# Mutating an antibody Fv against a DUF2630 family protein

The target is a DUF2630 family protein from Acidimicrobiia, and the sequence used may be only one domain of it.

Target sequence: MLLRDTIDELDGLIVELVELRDSLTRAEQAESVDNALWDAEAALRRVARRADARAHTVRRAIELQLAEETHRDGPNDLRTA

Starting antibody Fv: VH: EVQLVESGGGLVQPGKSLKLSCEASGFTFSDYDDHWVRQAPGRGLESVAYINYDGSRKKYADAVKGRFTVSRDNAKNLLFLQMNILKSEDTAMYYCAREGNDIDYWGQGTMVTVSS VL: DIQMTQSPSSLPASLGDRVTINCQASQDIGISLNWYQQKPGKAPKLLIYYAYLLADGVPSRFSGSGSGRDSSFTISSLESEDIGSYYCQQFKSSPWTFGPGTKLEIK

Modelled complex:
Amino acid sequence: MLLRDTIDELDGLIVELVELRDSLTRAEQAESVDNALWDAEAALRRVARRADARAHTVRRAIELQLAEETHRDGPNDLRTA
Amino acid sequence: EVQLVESGGGLVQPGKSLKLSCEASGFTFSDYDDHWVRQAPGRGLESVAYINYDGSRKKYADAVKGRFTVSRDNAKNLLFLQMNILKSEDTAMYYCAREGNDIDYWGQGTMVTVSS
Amino acid sequence: DIQMTQSPSSLPASLGDRVTINCQASQDIGISLNWYQQKPGKAPKLLIYYAYLLADGVPSRFSGSGSGRDSSFTISSLESEDIGSYYCQQFKSSPWTFGPGTKLEIK
């Protein structure tokens, strides 16, 4: 479930970035860049925020998994630490 | 936690002015673009104004251009909507909303009634 | 500004029904589309983003599909808590623009 949700969000981010690149290419060819640059900043900032939020979600899931492993019967033999 | 709280609504006569405020807390306000969205009683959602994170770009719905001004004070975590030359069709609940990450956050709204 | 339309404007349905709401944009918005639920007296709540991704905590009976100009929103089996109004909203360009809404009611 977490991996599927993460893959699905990555797919959405990729589509948004491809659409942005295509929009910028069209604006460059038409030499009509004003709204395209404003829209690009907004889109890039949205993508960055969504990626960061997903990273925190993944980190929380890692921490829960580590807590479950410790509770389950742990351990752990620290060979180096 | 993340909160957006609108204030400044009330009953006003046509032609008068009103200034709405939105106070943000629980997040870095200056990282986010913001919106004012309104909803007339029994009607749908309508975007009113947009302001980007540092206030350098603003956009308005056609119905309010020239009458409403959006602004922000990032040092105080405040978003504003100055509404001039109010008309009865401006009667609505006004929400501020963060254009955010995975979850868009909305305030509870402040009611503006324009009536003679 | 990008204009959004929705159909139907009102949708009476029975518990357990499959419900579908359609949304159209005046220009290509790709997958830059959200769906919101609004219950009376409450602020809207995000259900779907990127046209088909469930927001956190949203039940799997909700789904979305489509891209470009045409999108749809489906409730696979209507529950009583699903009563309210539903709005599509594009975020391809600022400001946000919303569909006019669909009021979902129990028959």

The site is helical. One stretch is acidic, with Asp8, Glu9, Glu16 and Glu19 around Gly12, Leu13 and Val15. Another runs from Asn35 and Trp38 to a basic cluster of Arg45, Arg46, Arg49 and Arg50. Antibody residues are marked HC (heavy chain) or LC (light chain) and numbered sequentially along each chain, and unmarked residues belong to the target.

All structures and binding effects here are computed predictions, not measurements. Each mutant is made from, and compared with, the best design so far.

## HC Gly100 to Asp, Asn101 to Tyr, Ile103 to Leu; LC Pro95 to Leu

In CDR-H3, HC Gly100 grazes Arg46 and Arg49, while HC Asn101 packs against Arg49 and Arg50 and forms a backbone hydrogen bond with the latter. HC Ile103 and LC Pro95 make no steady contact. Predicted binding is essentially unchanged, so the starting design stays. HC Asp100 gains a salt bridge to Arg49, but HC Tyr101 keeps only the packing on Arg50, and these effects may cancel.

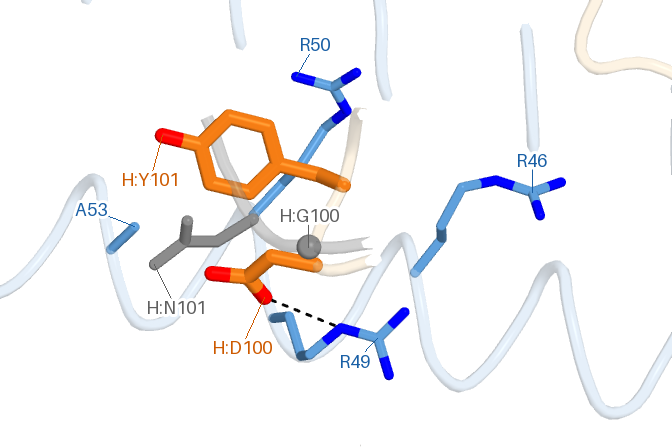
HC Asn101 to Tyr and Gly100 to Asp near Arg46, Arg49 and Arg50, with old side chains gray, new ones orange and target residues blue. These views use one predicted model apiece and draw its polar contacts as dashes; a bond that most other predictions lack is treated as absent in the text.

## HC Asp33 to Leu; LC Tyr52 to Glu

HC Asp33 in CDR-H1 lightly touches Ala42 and Arg45, and LC Tyr52 in CDR-L2 brushes Gly12. Predicted binding is greatly reduced. No reliable complex emerges, so the cause is uncertain, although a glutamate beside the acidic stretch could be repelled.

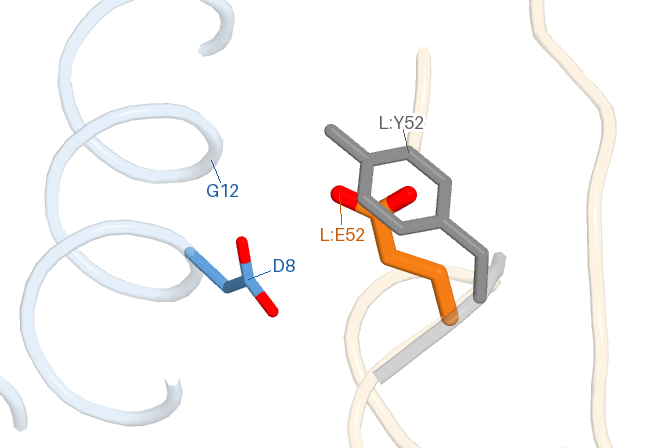
LC Tyr52 to Glu, overlaid on the earlier pose near Asp8 and Gly12.

## HC Arg57 to Tyr, Asn101 to Asp, Ile103 to Phe; LC Ser93 to Ile

HC Arg57 in CDR-H2 hydrogen-bonds to Asn35 and packs against Trp38. HC Asn101 lies on Arg49 and Arg50, HC Ile103 has no steady partner, and LC Ser93 grazes Asp39. Predicted binding is improved, and all four mutations are carried forward.

HC Tyr57 preserves both contacts, while the other new residues touch little or nothing. The contacts do not explain the gain, though an aromatic ring may suit Trp38, and the more negative heavy chain may suit the arginine cluster.

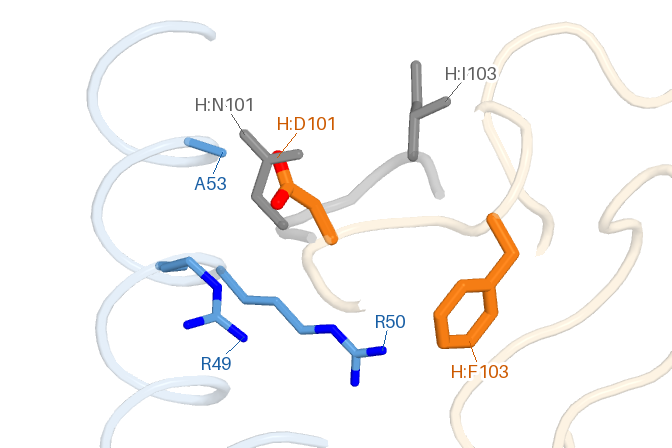
HC Asn101 to Asp and Ile103 to Phe, with Arg49, Arg50 and Ala53.

## HC Tyr32 to Gln; LC Ser94 to Ala

HC Tyr32 packs against Arg49, and LC Ser94 in CDR-L3 just reaches Asp39. The pair improves predicted binding and is kept. Both new residues make only marginal contact, but HC Tyr53 gains a hydrogen bond to Arg45 as the backbone of HC Asp31 loses one. The benefit may therefore be indirect.

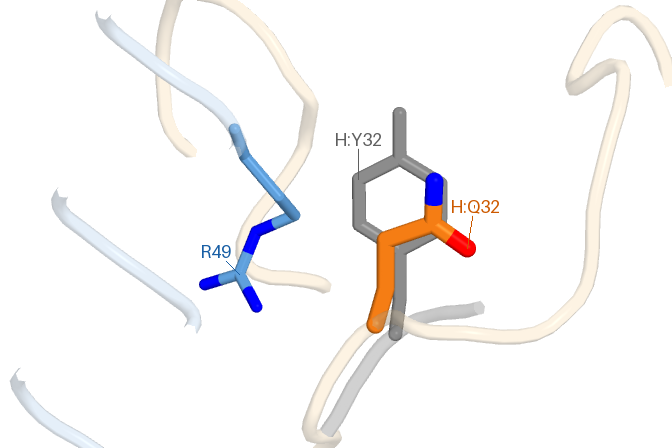
HC Tyr32 to Gln beside Arg49.

## HC Asp31 to Ser, Asn52 to Ile, Tyr57 to His; LC Tyr50 to Phe

HC Asp31 makes a backbone hydrogen bond to Arg49, HC Asn52 skims Trp38 and Glu41, and HC Tyr57 engages Asn35 and Trp38. LC Tyr50 covers Gly12, Leu13 and Glu16 and hydrogen-bonds to Glu16 and Arg50. Predicted binding is sharply reduced.

LC Phe50 still packs but lacks the hydroxyl that links the two stretches. HC His57 loses the bond to Asn35, and HC Tyr53 its bonds to Glu41 and Arg45. These losses probably outweigh new packing by HC Ile52 and new salt bridges elsewhere.

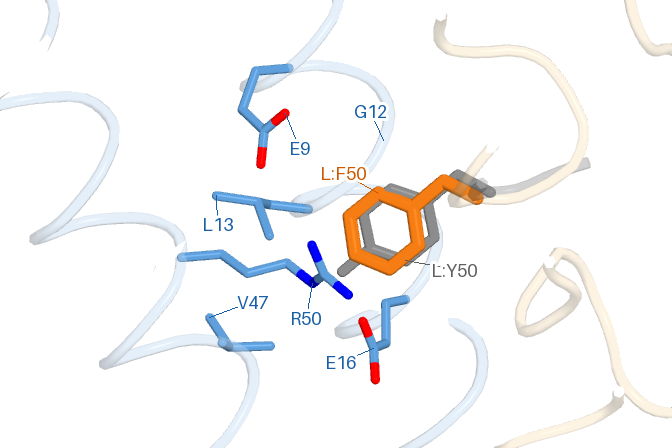
LC Tyr50 to Phe among Gly12, Leu13, Glu16 and Arg50.

## HC Tyr53 to Leu, Ser56 to Tyr, Tyr57 to Val; LC Phe91 to Tyr

HC Tyr53 hydrogen-bonds to Glu41 and Arg45, HC Ser56 and HC Tyr57 rest on Trp38, and LC Phe91 packs against Arg46. The mutant shows greatly reduced predicted binding, and its pose is too uncertain to interpret. Aliphatic side chains cannot make the hydrogen bonds of the two CDR-H2 tyrosines, which is one plausible cause.

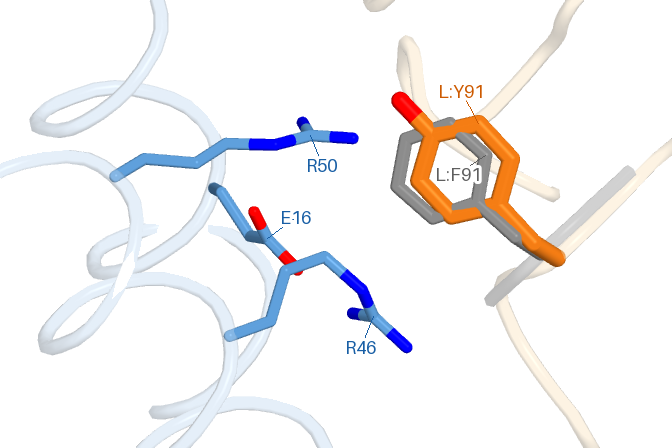
LC Phe91 to Tyr, superimposed on the earlier pose with Glu16, Arg46 and Arg50.

## LC Gly30 to Ser, Tyr49 to Leu

LC Gly30 in CDR-L1 grazes Glu19, and the framework residue LC Tyr49 hydrogen-bonds to Glu9. Predicted binding is reduced. LC Ser30 bonds to Glu19 and HC Asp104 pairs with Arg50, but the Glu9 bond disappears, as do those from LC Lys92 to the Glu19 backbone and Ser23. The exchange appears unfavorable.

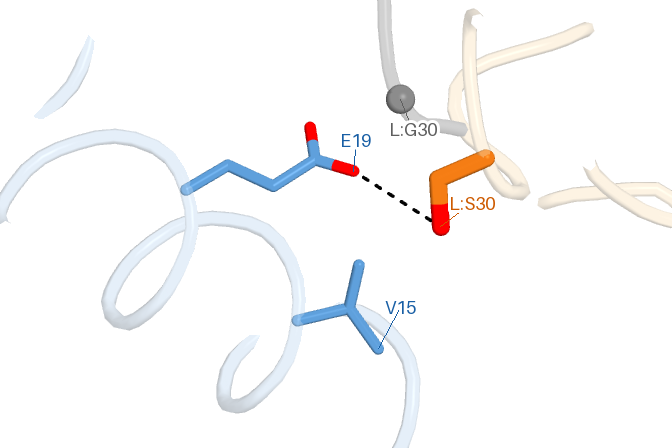
LC Gly30 to Ser near Val15 and Glu19.

## HC Ser56 to Ala; LC Phe91 to Trp

HC Ser56 touches Trp38, while LC Phe91 packs against Arg46 and bonds to it through the backbone. Here predicted binding is reduced. HC Ala56 keeps its contact and LC Trp91 spreads across Glu16, Arg46 and Arg50, but the backbone bond is lost, along with that from LC Lys92 to Glu19. The larger ring may displace CDR-L3.

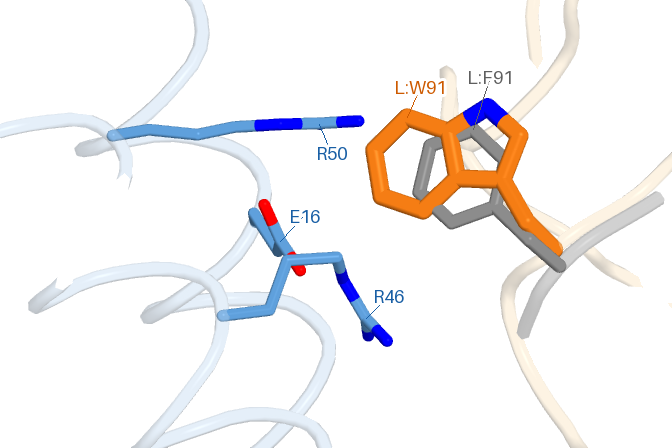
LC Phe91 to Trp with Glu16, Arg46 and Arg50.

## HC Glu99 to Tyr; LC Ser32 to His

HC Glu99 forms salt bridges with Arg46 and Arg49, and LC Ser32 lightly contacts Glu16. A large reduction in predicted binding follows, with no dependable pose. Removing the carboxylate from the arginine cluster is a likely cause, although the bulkier histidine could also crowd the interface.

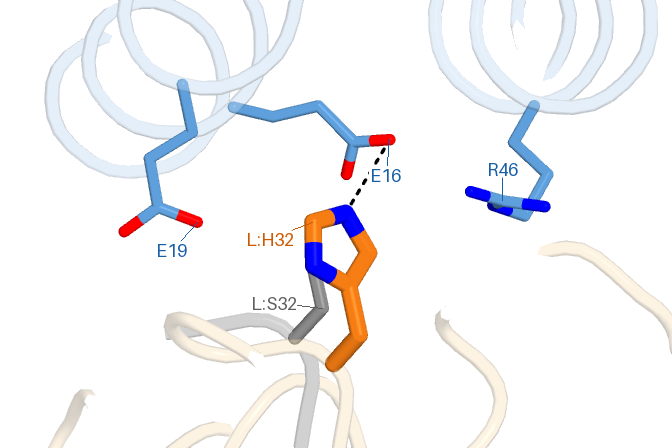
LC Ser32 to His with Glu16, Glu19 and Arg46.

## HC Gln32 to Asp; LC Leu53 to His

HC Gln32 skims Arg49, and LC Leu53 packs against Asp8. Predicted binding is much reduced. HC Asp32 forms salt bridges with Arg45 and Arg49, yet LC His53 makes only glancing contacts, and the hydrogen bonds from HC Tyr53 to Arg45 and LC Tyr49 to Glu9 vanish. The new charge pairs seem unable to repay these losses.

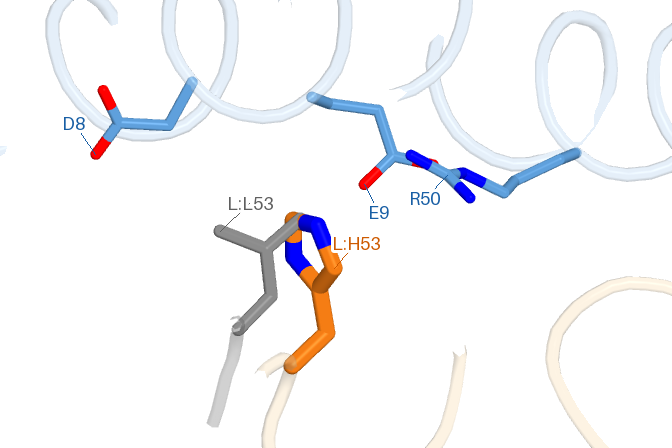
LC Leu53 to His near Asp8, Glu9 and Arg50.

## HC Tyr53 to Asn, Tyr57 to Ser, Gly100 to Lys; LC Phe91 to Tyr

The two HC tyrosines span Asn35, Trp38, Glu41 and Arg45, the backbone of HC Gly100 bonds to Arg49, and LC Phe91 lies on Arg46. Predicted binding is strongly reduced, and no credible complex forms. Small polar residues may lack the tyrosines' reach, and the lysine brings positive charge toward the arginines. LC Tyr91 is also a suspect, having appeared in an earlier large reduction.

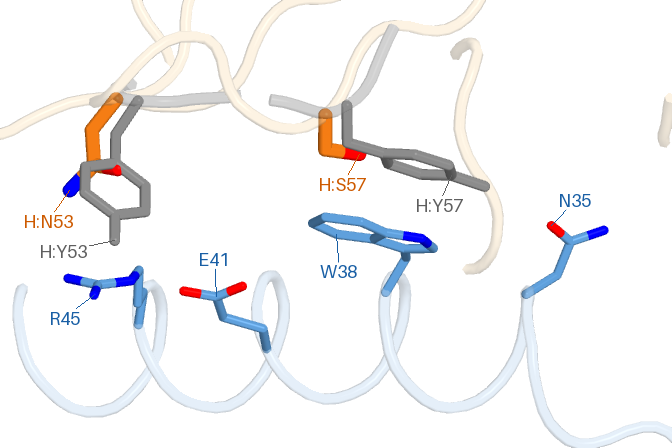
HC Tyr57 to Ser and Tyr53 to Asn, placed on the earlier pose with Asn35, Trp38, Glu41 and Arg45.

## LC Tyr50 to Leu, Leu53 to His

LC Tyr50 lies over Gly12 and Leu13 while bridging Glu16 and Arg50, and LC Leu53 rests on Asp8. Together the mutations greatly reduce predicted binding. LC His53 now packs and hydrogen-bonds at Asp8 and Glu9, but LC Leu50 retains only packing on Arg50. A flat ring probably fits better over the glycine, which leaves the helix surface open.

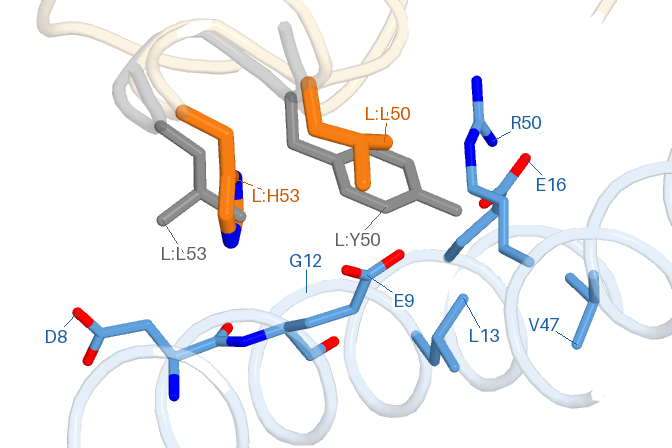
LC Tyr50 to Leu and Leu53 to His with Asp8, Glu9, Gly12, Leu13, Glu16 and Arg50.

## HC Asp33 to Tyr; LC Tyr52 to Lys

HC Asp33 is in slight contact with Ala42 and Arg49, as is LC Tyr52 with Asp11 and Gly12. Predicted binding is improved, making this the best design so far.

HC Tyr33 packs against Ala42 and Arg45, and the backbone of LC Ala94 bonds to Asp39, while LC Lys52 has no steady partner. The ring may fill space beside the small alanine, offsetting lost hydrogen bonds from HC Tyr53 to Glu41 and LC Tyr49 to Glu9.

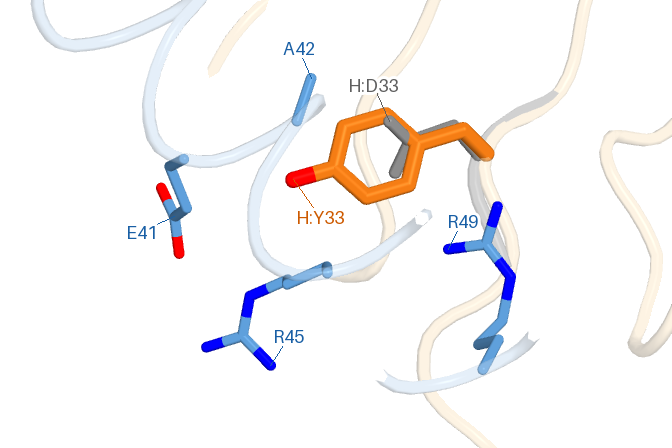
HC Asp33 to Tyr with Glu41, Ala42, Arg45 and Arg49.

## LC Ile29 to Val, Lys52 to Tyr

LC Ile29 brushes Glu19, and LC Lys52 makes no lasting contact. Predicted binding is about the same, and neither mutation is adopted. Both new residues only graze the target. Since the lysine seems dispensable, the preceding gain probably owes more to HC Tyr33.

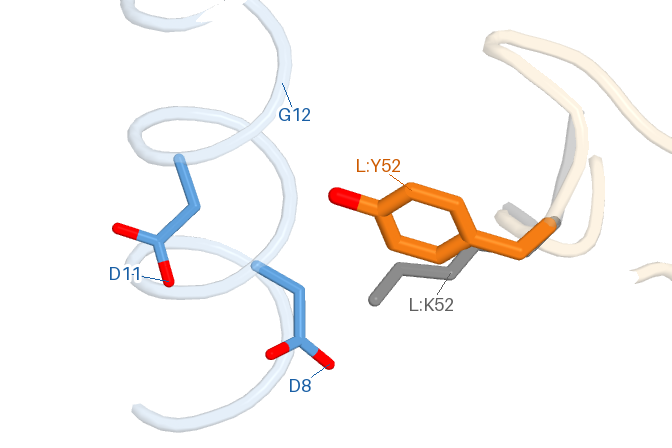
LC Lys52 to Tyr near Asp8, Asp11 and Gly12.

## HC Asp31 to Thr, Asp101 to Thr; LC Leu53 to Val, Ile93 to Ala

HC Asp31 now forms a salt bridge with Arg45 and a backbone bond with Arg49, and HC Asp101 skims Arg49, Arg50 and Ala53. LC Leu53 packs against Asp8, and LC Ile93 against Asp39. The outcome is reduced predicted binding.

Both threonines and the valine pack against the target, but the salt bridge is gone, and CDR-L3 loses hydrogen bonds to Glu19, Ser23 and Asp39. Less negative charge facing the arginines and a looser CDR-L3 may both contribute.

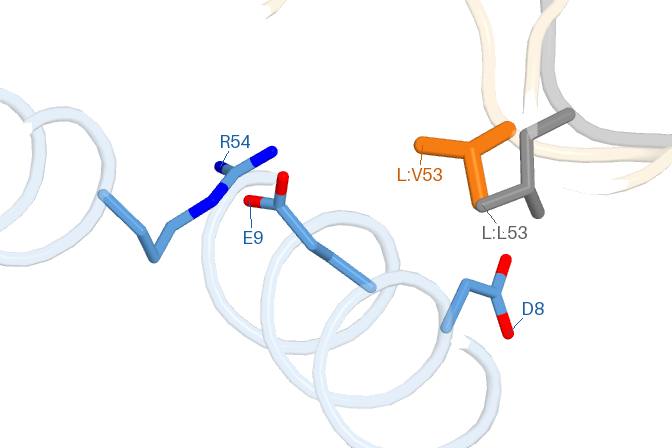
LC Leu53 to Val with Asp8, Glu9 and Arg54.

## LC Tyr49 to Asp, Leu53 to Phe

LC Tyr49 lightly touches Glu9 and Arg50, while LC Leu53 sits on Asp8. Predicted binding is severely reduced. LC Asp49 pairs with Arg50 and LC Phe53 reaches Gly12, but LC Tyr50 loses its contact with Gly12 and its hydrogen bond to Arg50. The new residues appear to compete for their neighbor's partners.

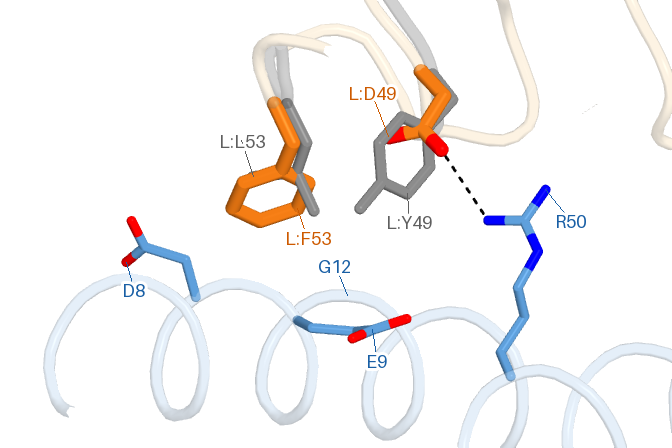
LC Leu53 to Phe and Tyr49 to Asp with Asp8, Glu9, Gly12 and Arg50.

## HC Phe29 to Trp, Tyr53 to Asn, Glu99 to Arg; LC Leu53 to Phe

HC Phe29 packs against Asp52, HC Tyr53 bonds to Arg45, HC Glu99 pairs with Arg46 and Arg49, and LC Leu53 contacts Asp8. Predicted binding is greatly reduced, leaving no trustworthy pose. Charge reversal at HC position 99 should turn attraction into repulsion, though the other mutations may share responsibility.

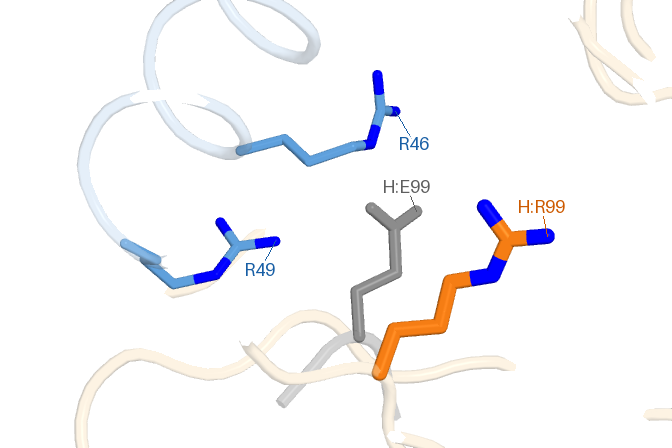
HC Glu99 to Arg, overlaid on the earlier pose beside Arg46 and Arg49.

## LC Lys52 to Tyr, Ile93 to Ser

LC Lys52 has no steady contact, and LC Ile93 packs against Asp39. Predicted binding is effectively unchanged, so the best design so far stands. LC Tyr52 again only grazes the helix, and LC Ser93 replaces packing with a hydrogen bond to Asp39, apparently an even trade.

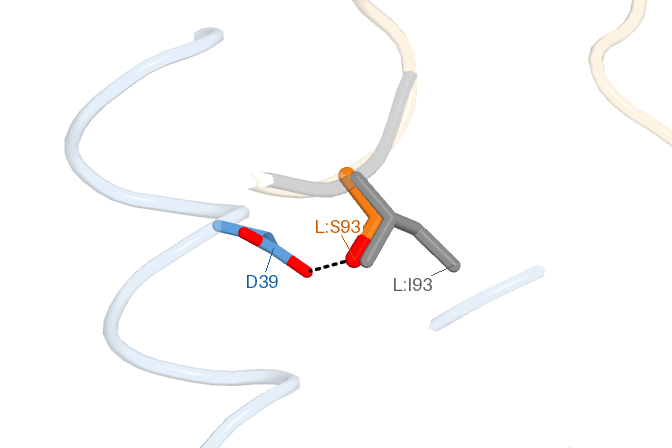
LC Ile93 to Ser beside Asp39.

## The resulting design

The best design overall carries HC Gln32, Tyr33, Tyr57, Asp101 and Phe103 with LC Lys52, Ile93 and Ala94. Its predicted binding is greatly improved over the start, and the modelled interface is moderately confident.

Final sequence: VH: EVQLVESGGGLVQPGKSLKLSCEASGFTFSDQYDHWVRQAPGRGLESVAYINYDGSYKKYADAVKGRFTVSRDNAKNLLFLQMNILKSEDTAMYYCAREGDDFDYWGQGTMVTVSS VL: DIQMTQSPSSLPASLGDRVTINCQASQDIGISLNWYQQKPGKAPKLLIYYAKLLADGVPSRFSGSGSGRDSSFTISSLESEDIGSYYCQQFKIAPWTFGPGTKLEIK

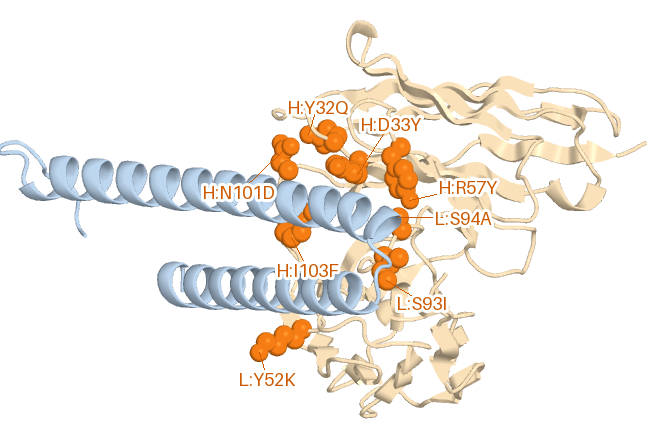
The whole final complex, with the target pale blue, the antibody pale orange and side chains that differ from the start as orange spheres.

## What the predictions favor

Because mutations were always combined, preferences at single positions remain inferences. At the arginine cluster, the predictions favor acidic partners: HC Glu99 for Arg46 and Arg49, and HC Asp31 for Arg45. Aromatic rings complete this face, with HC Tyr33 on Ala42 and Arg45, HC Tyr53 on Arg45, HC Tyr57 on Trp38 and Asn35, and LC Phe91 on Arg46.

On the acidic stretch, they favor LC Tyr50, whose ring covers Gly12 and Leu13 and whose hydroxyl can link Glu16 to Arg50. LC Tyr49 and LC Leu53 are best retained beside it, as are the hydrogen bonds from LC Lys92 to Glu19 and Ser23. LC position 52 tolerates lysine or tyrosine, and LC position 93 isoleucine or serine.

The predictions disfavor positive charge in CDR-H3 facing the arginines, larger rings at LC position 91, the loss of the anchoring tyrosines and, more tentatively, an acid at LC position 52. They also caution against adding salt bridges at the cost of established hydrogen bonds and packing.